A nanobody on the strands and loops of an inhibitor I9 domain

The surface covered by this nanobody belongs to an inhibitor I9 domain-containing protein from Saccharomycetales. It is made of strands and adjoining loops, where aliphatic and aromatic side chains lie among polar and acidic ones.

The target sequence is: MSFKDYIITLKEQASEADVASVKSKVSELGGTIKNEFSLIKGFTASLPVIHFDSIKKHEHVFNVEEDQEVKTQ

The starting nanobody is: QVQLQESGGGLVQPGGSLRLSCAASGFDVSTSMMSWVRQAPGEGREWVSTIFRDEDTTYYADSVEGRFTIARDNVKNTLYLLMDSLKSDDTAVYYCARLTSGSGSRTFEYWGQGTQVTVSS

The two are predicted to dock like this:
Amino acid sequence: MSFKDYIITLKEQASEADVASVKSKVSELGGTIKNEFSLIKGFTASLPVIHFDSIKKHEHVFNVEEDQEVKTQ
Amino acid sequence: QVQLQESGGGLVQPGGSLRLSCAASGFDVSTSMMSWVRQAPGEGREWVSTIFRDEDTTYYADSVEGRFTIARDNVKNTLYLLMDSLKSDDTAVYYCARLTSGSGSRTFEYWGQGTQVTVSS
């Protein structure tokens, strides 16, 4: 099973309960929550690649993209 | 060293327009989730807009959608916020921020002093 790290951003109107529901779905699908954002509704998670689409299509999710290393100098 | 420098703020009448700039060094804006955040006097910080790494997807707070545009110029390594139809409620110090990726420890980073936008009624 192939895993990747993702940035999962929720819609602005999502409630705290809605955010918790998306996190629970990620965990149910075999993912692991890594870090949560404070000023935007979202978090990073490790998730099986095969479940990317189901999370991206979730009603409270705005966007899912791979969490790739940002080069610093 | 990662550095961000905001500029382009000023005094403007309601209905006016401004373009804010955020010059970045020490990293590529093209490979980062970048955001604008603002803080009005006596208030907490408020998220304004985010531009995502993939396909330059953009997202706006409901309070600014349709009036503000986030953009970046990868050649100049600069993030922009184009503000139209400004209202007195838009008066704030505006900060650009890089969202950390891959490291897991931060949600937003503020690197500059911000730029003041004042909309006089």

Numbering runs sequentially along each chain and follows no antibody scheme. At the outset, the binder's CDR2 lies against target Phe62 and Glu65, CDR1 reaches target Ile7, CDR3 meets target Phe37, and the framework covers target Leu39 and Ile40. Each trial changes the template, meaning the best nanobody so far, and is judged against it. Every structure, and every gain, loss or unchanged result, is a computational estimate rather than a measurement.

The first trial, F52I+R53Y+S105L, is computed to be strongly unfavorable. In the template's CDR2, Phe52 rests against target Thr9, Phe62, Asn63 and Glu65, while Arg53 hydrogen-bonds to target Glu65 and the backbone of Glu66. Ser105 of CDR3 only grazes target Asn35. Isoleucine may cover less surface than the ring, but the variant has no reliable modelled complex, and the changes cannot be separated.

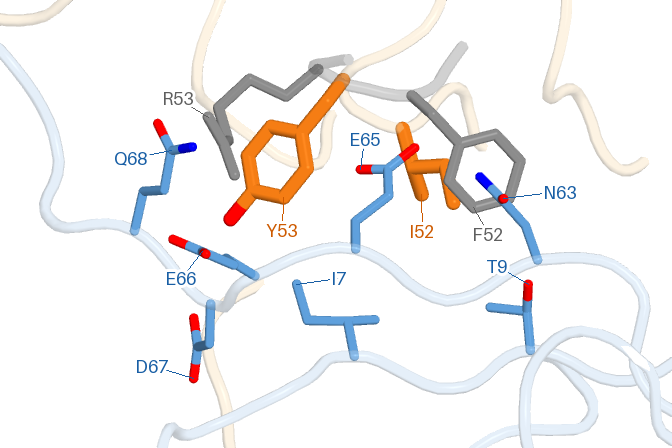
R53Y and F52I near target Thr9, Asn63 and Glu65, with old side chains in gray, new ones in orange and target residues in blue. Each close-up shows one of several predicted models, with close polar atoms joined by dashes; a bond that most other predictions lack is treated as absent in the text.

F52Y+Y59M+Y110H is computed to be unfavorable. Tyr59 of CDR2 ordinarily lies against target Lys11 and Phe62 and hydrogen-bonds to the backbone of target Glu12, using a hydroxyl that methionine lacks. Binder position 52 meanwhile gains a hydroxyl, and Tyr110 of CDR3 has no stable contact to lose. Either CDR2 change could be responsible, but the new contacts are uncertain.

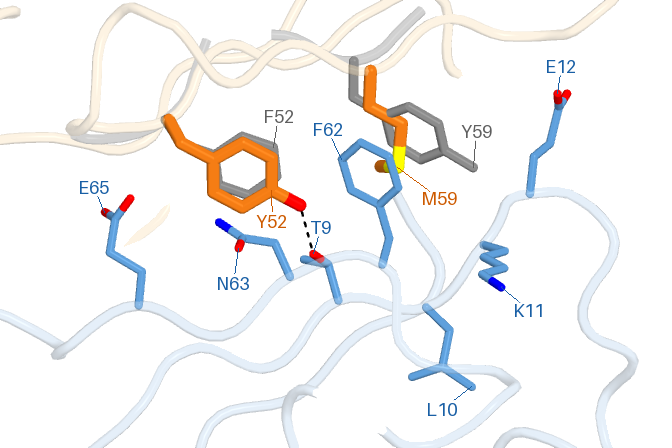
F52Y and Y59M beside target Lys11, Glu12, Phe62 and Glu65.

For M33L+D54S+T107A, the computed effect is neutral. Position 33 in CDR1 trades target Ile7 for Phe37, which Ala107 in CDR3 still touches. Ser54 in CDR2 removes a negative charge beside target Glu65 but loses the backbone hydrogen bond to it. Binder Gly102 gains a bond to target Asn35, and binder Thr57 leaves target Phe62. These shifts may cancel, and the template is retained.

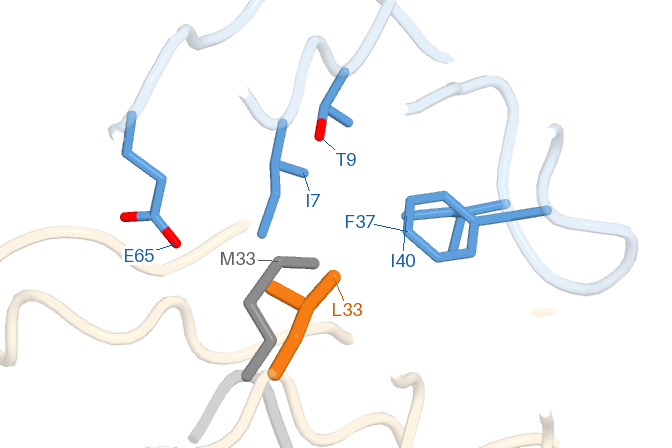
M33L among target Ile7, Phe37 and Ile40.

M33N alone is computed to be strongly unfavorable. The binder's methionine offers a flexible, nonpolar partner to target Ile7, whereas asparagine is shorter and carries an amide that is costly to bury without hydrogen bonds. No dependable complex emerges, but the contrast with the leucine variant suggests that this position needs hydrophobic character.

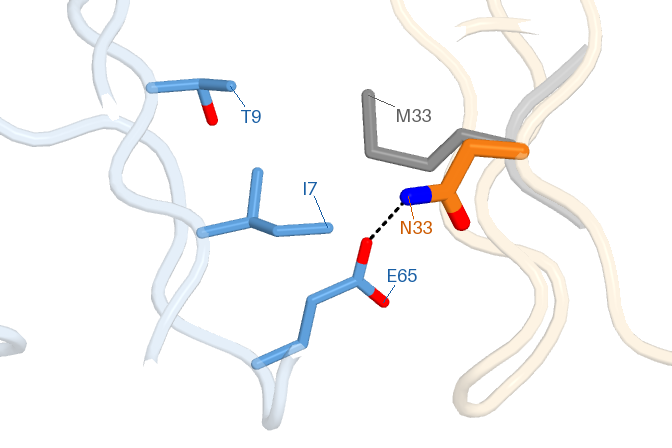
M33N with target Ile7, Thr9 and Glu65.

The change Y59V, in CDR2, is computed to be unfavorable. Valine has neither the ring that lies against target Lys11 and Phe62 nor the hydroxyl that reaches the backbone of target Glu12. Its own placement is unresolved, but this isolated change suggests that the tyrosine's reach, its hydrogen bond or both are useful.

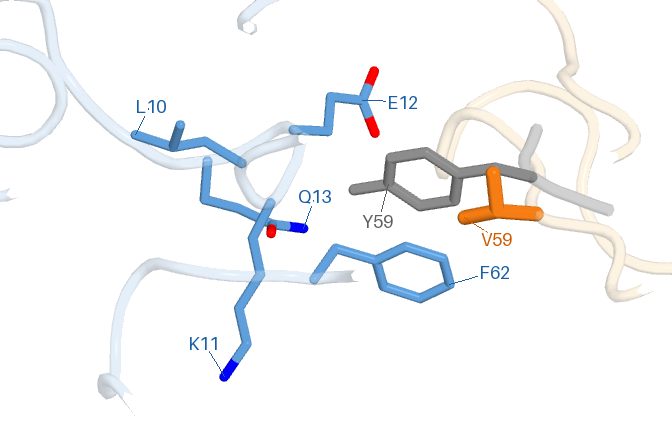
Y59V next to target Lys11, Glu12 and Phe62.

A strongly unfavorable result is computed for S32W+T50D+F108W. In the template, Ser32 of CDR1 brushes target Val70, Thr50 of CDR2 brushes target Ile40, and Phe108 of CDR3 makes no lasting contact. The tryptophans may crowd their surroundings, and aspartate would put a charge near a nonpolar side chain. Without a trustworthy complex, both explanations remain conjecture.

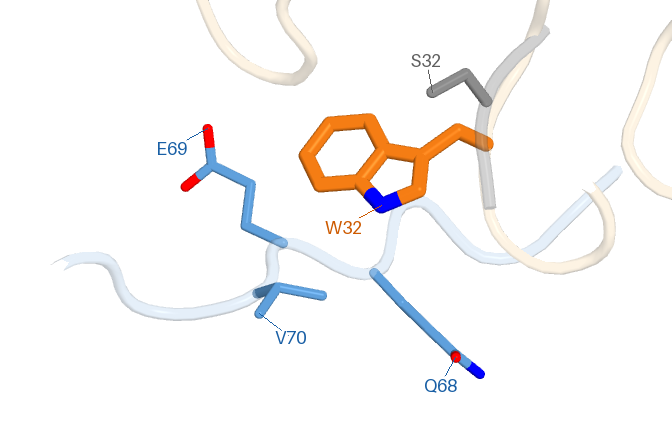
S32W alongside target Gln68, Glu69 and Val70.

Together, M33L+F52Y+L99D are computed to be unfavorable. The original binder residues meet target Ile7, the patch around Phe62, and Phe37, respectively, and their replacements cannot be placed with confidence. A carboxylate at CDR3 position 99 seems a poor partner for an aromatic face. However, F52Y also appears in an earlier unfavorable combination, so the aspartate cannot be singled out.

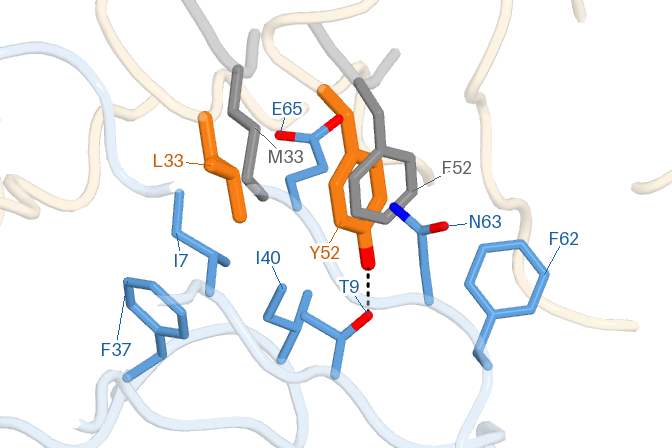
F52Y and M33L amid target Ile7, Thr9, Phe37 and Phe62.

The trial of F52S+S101Y+G104Y is computed to be strongly unfavorable. Serine removes the CDR2 ring that spans target Thr9 and Phe62. In CDR3, tyrosines replace Ser101, which skims target Asp67, Gln68 and Val70, and Gly104, which skims target Asn35. Lost packing and a bulkier, less flexible loop are both plausible causes, though the resulting arrangement is unknown.

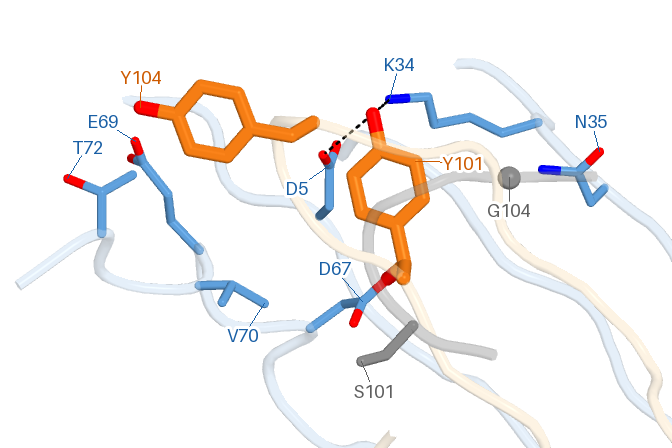
S101Y and G104Y near target Asn35, Asp67 and Val70.

With M33Y+D54K+T57F, the outcome is computed to be strongly unfavorable. Lysine in place of binder Asp54 might be expected to complement target Glu65. It arrives, however, with large rings replacing binder Met33, against target Ile7, and binder Thr57, against target Phe62. These rings may not fit, and the lack of a reliable complex leaves the value of the charge reversal open.

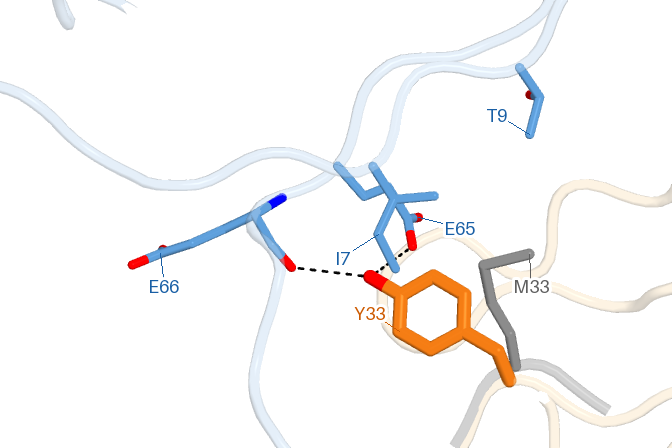
M33Y beside target Ile7, Thr9 and Glu65.

R53S is computed to be neutral. The CDR2 arginine's contacts with target Glu66 and Gln68 disappear, but serine keeps the backbone hydrogen bond to target Glu65 and adds one from its hydroxyl. Binder Thr107 also gains a bond to target Asn35. The long, positive side chain thus appears replaceable when other bonds compensate. The template keeps its arginine.

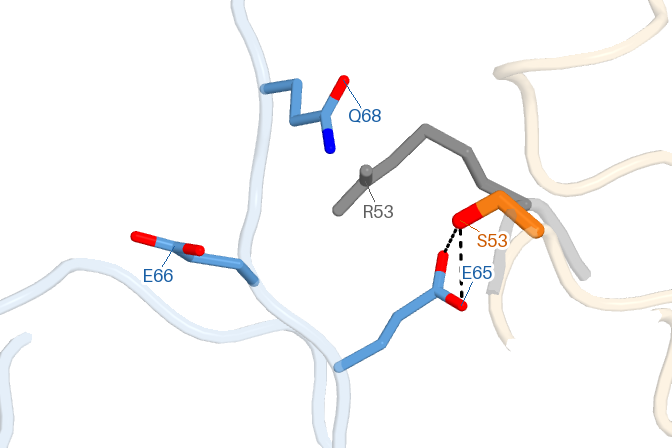
R53S with target Glu65, Glu66 and Gln68.

In CDR3, R106M is computed to be unfavorable. The arginine has no persistent target contact, while methionine settles against target Phe37 and Thr44. Elsewhere, binder Tyr59 gains contact with target Thr9, and binder Trp47 loses target Glu12. The contacts do not readily explain the result, a reminder that added hydrophobic packing need not improve a design.

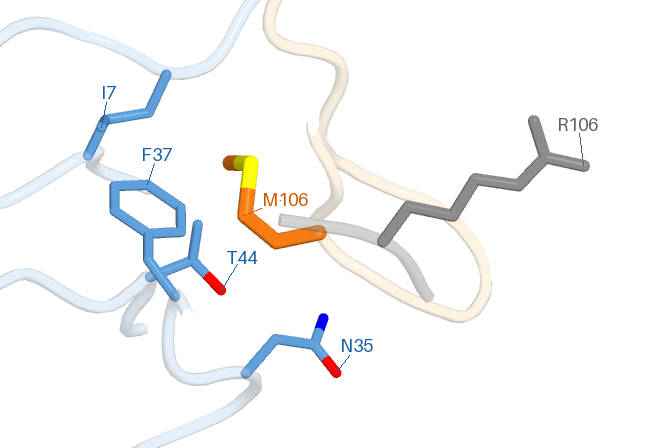
R106M near target Phe37 and Thr44.

The effect of S101T is computed to be neutral, and the change is not kept. The CDR3 serine lightly touches target Asp67, Gln68 and Val70, and threonine retains only the glancing contact with Asp67. Exchanging small hydroxyl-bearing residues seems to matter little at such a loosely engaged position.

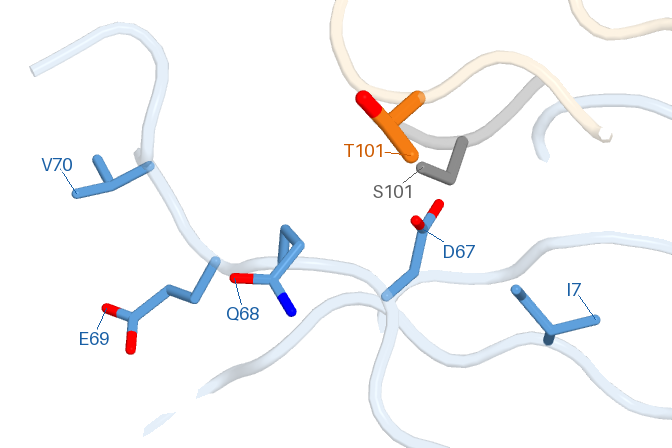
S101T next to target Asp67, Gln68 and Val70.

T31F+Y59L+S101I is computed to be unfavorable. Thr31 of CDR1 and Ser101 of CDR3, both in marginal contact with target Val70, become larger and nonpolar. Leucine at binder position 59 cannot reproduce the tyrosine's bond to the backbone of target Glu12. That loss would agree with Y59V, although the new geometry is uncertain and the other changes may contribute.

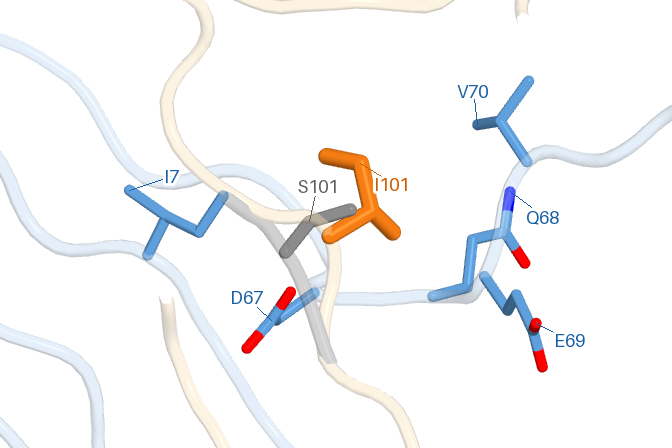
S101I alongside target Asp67, Gln68 and Val70.

An unfavorable outcome is computed for S32R+Y59R+Y110F. Arginines replace binder Ser32, near target Val70, and binder Tyr59, while position 110 starts without a stable contact. The complex is poorly defined. Binder Arg59 could in principle pair with target Glu12, but it would also be near target Lys11, and it may be a poor substitute for a ring against target Phe62.

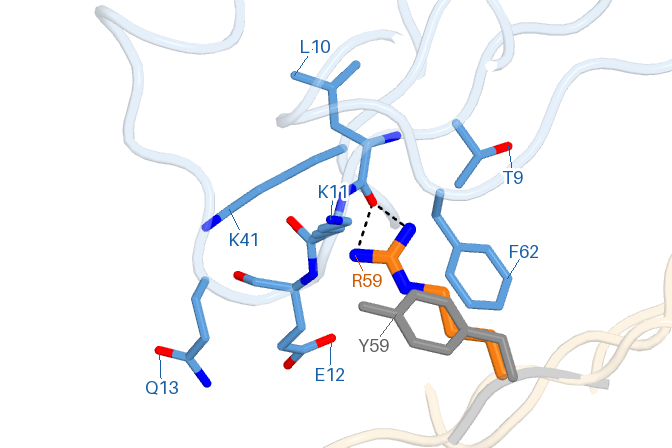
Y59R among target Lys11, Glu12 and Phe62.

The CDR3 combination T100Q+T107G+F108S is computed to be favorable and becomes the template. Binder Gln100 just reaches target Phe37, where threonine had no steady contact. Binder Gly107 gives up Phe37 and grazes target Asn35, while position 108 remains unengaged. In CDR1, Phe27 gains contact with target Val70. The smaller residues may let the loop settle differently, but no single change can be credited.

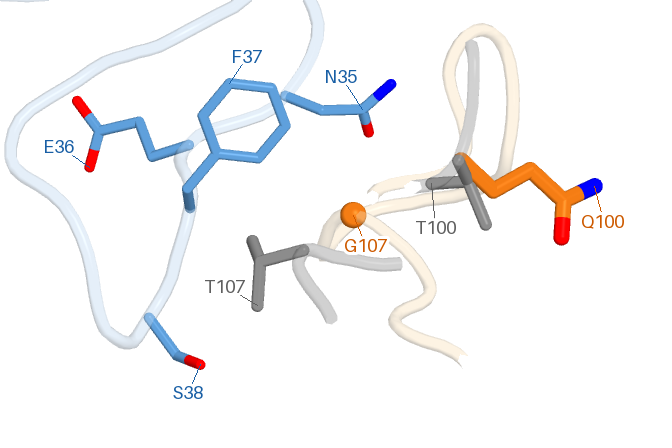
T100Q and T107G near target Asn35 and Phe37.

On this template, D28S+D54P+G104R is computed to be unfavorable. Position 28 in CDR1 loses its backbone bond with target Lys71, and Arg104 in CDR3 merely brushes target Lys34. Binder Pro54, which has no amide hydrogen to donate, loses the backbone bond to target Glu65. Binder Arg53 gains a salt bridge with that glutamate, but binder Phe52 loses contact with it, and framework Arg45 leaves target Leu39. The losses plausibly outweigh the new charge pair.

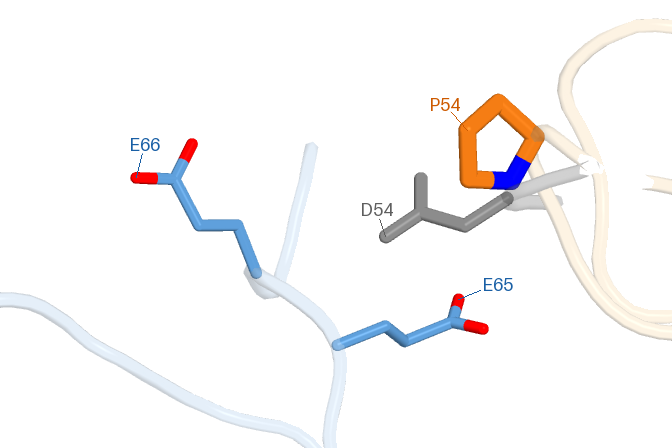
D54P beside target Glu65 and Glu66.

L99I is computed to be favorable and is carried forward. The CDR3 leucine touches target Phe37 and Ile40, and isoleucine keeps both while adding Leu39. Binder Gln100 now meets target Asp67, and binder Glu109 meets target Phe37 and Ser38. In exchange, binder Phe27 and Arg98 leave target Val70, and binder Val37 leaves target Leu39. Since the two side chains are isomers, the gain probably reflects shape, with branching nearer the backbone suiting this hydrophobic loop.

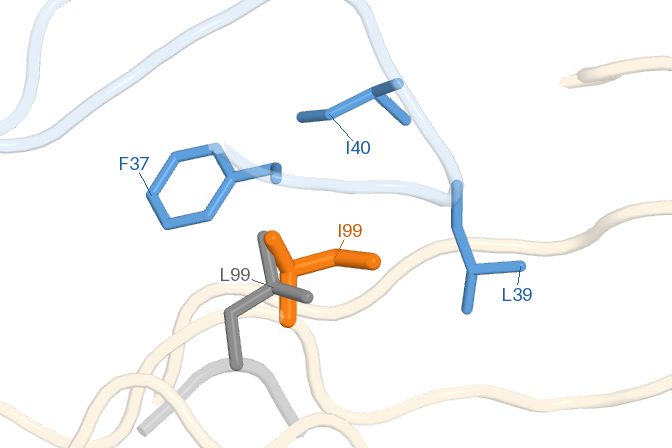
L99I with target Phe37, Leu39 and Ile40.

D28T+M33V+E55G is computed to be favorable, and these changes join the template. Binder position 28 loses its contacts with target Thr72 and Gln73. Binder Val33 keeps target Ile7 but releases Ile40, and binder Arg53 now also rests on Ile7. Position 55 in CDR2 has no stable contact before or after. Valine may leave room for the arginine, and removing two carboxylates may ease repulsion from an acidic surface, but neither effect is isolated.

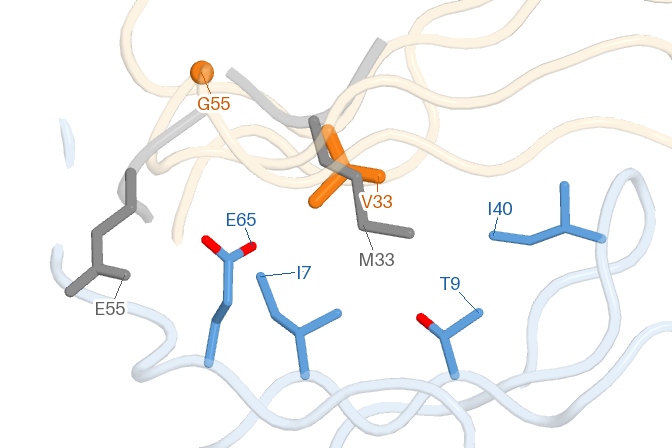
M33V and E55G with target Ile7, Ile40 and Glu65.

The best design overall carries D28T+M33V+E55G+L99I+T100Q+T107G+F108S. Relative to the start, this set is computed to be strongly favorable, and its interface is predicted with confidence.

Its sequence is: QVQLQESGGGLVQPGGSLRLSCAASGFTVSTSVMSWVRQAPGEGREWVSTIFRDGDTTYYADSVEGRFTIARDNVKNTLYLLMDSLKSDDTAVYYCARIQSGSGSRGSEYWGQGTQVTVSS

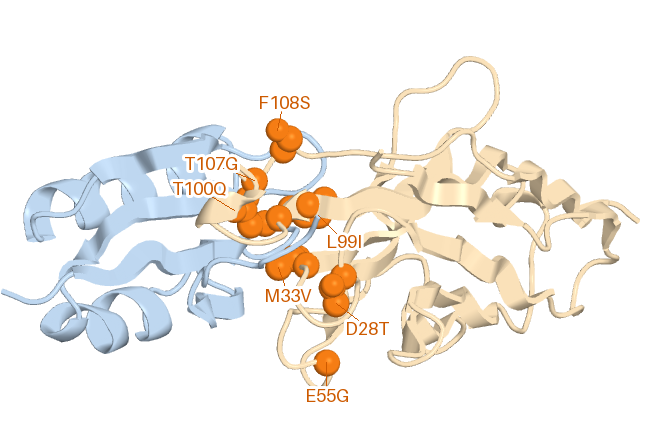
The whole final complex, with the target in pale blue, the binder in pale orange and side chains that differ from the start as orange spheres.

The predictions favor a binder that meets this target's nonpolar patches with compact aliphatic side chains: Val33 against target Ile7, and Ile99 against target Phe37, Leu39 and Ile40. Framework Arg45, Trp47 and Trp111 help cover the same target loop. Around target Phe62, they favor keeping the binder's aromatic Phe52 and Tyr59. Every trial replacing either is unfavorable, although only Tyr59 is tested alone.

Polar contacts surround this packing in the final model. The binder's backbone at positions 53 and 54 hydrogen-bonds to target Glu65, so a free backbone amide may matter more there than a particular side chain. Binder Gln100 and Ser103 bond to target Asp67, and binder Glu109 bonds to the target backbone at Ser38 and Leu39. Small residues at binder positions 107 and 108 are compatible with this arrangement.

The clearest things to avoid in the binder, according to the predictions, are a polar amide at 33, a short aliphatic residue at 59 and methionine in place of Arg106. Combined changes also cast doubt on aspartate at 50 or 99, proline at 54, and large rings at 31 to 33, 101 or 104. Overall, the predictions favor modest adjustments of hydrophobic shape that preserve the aromatic contacts and backbone hydrogen bonds of CDR2.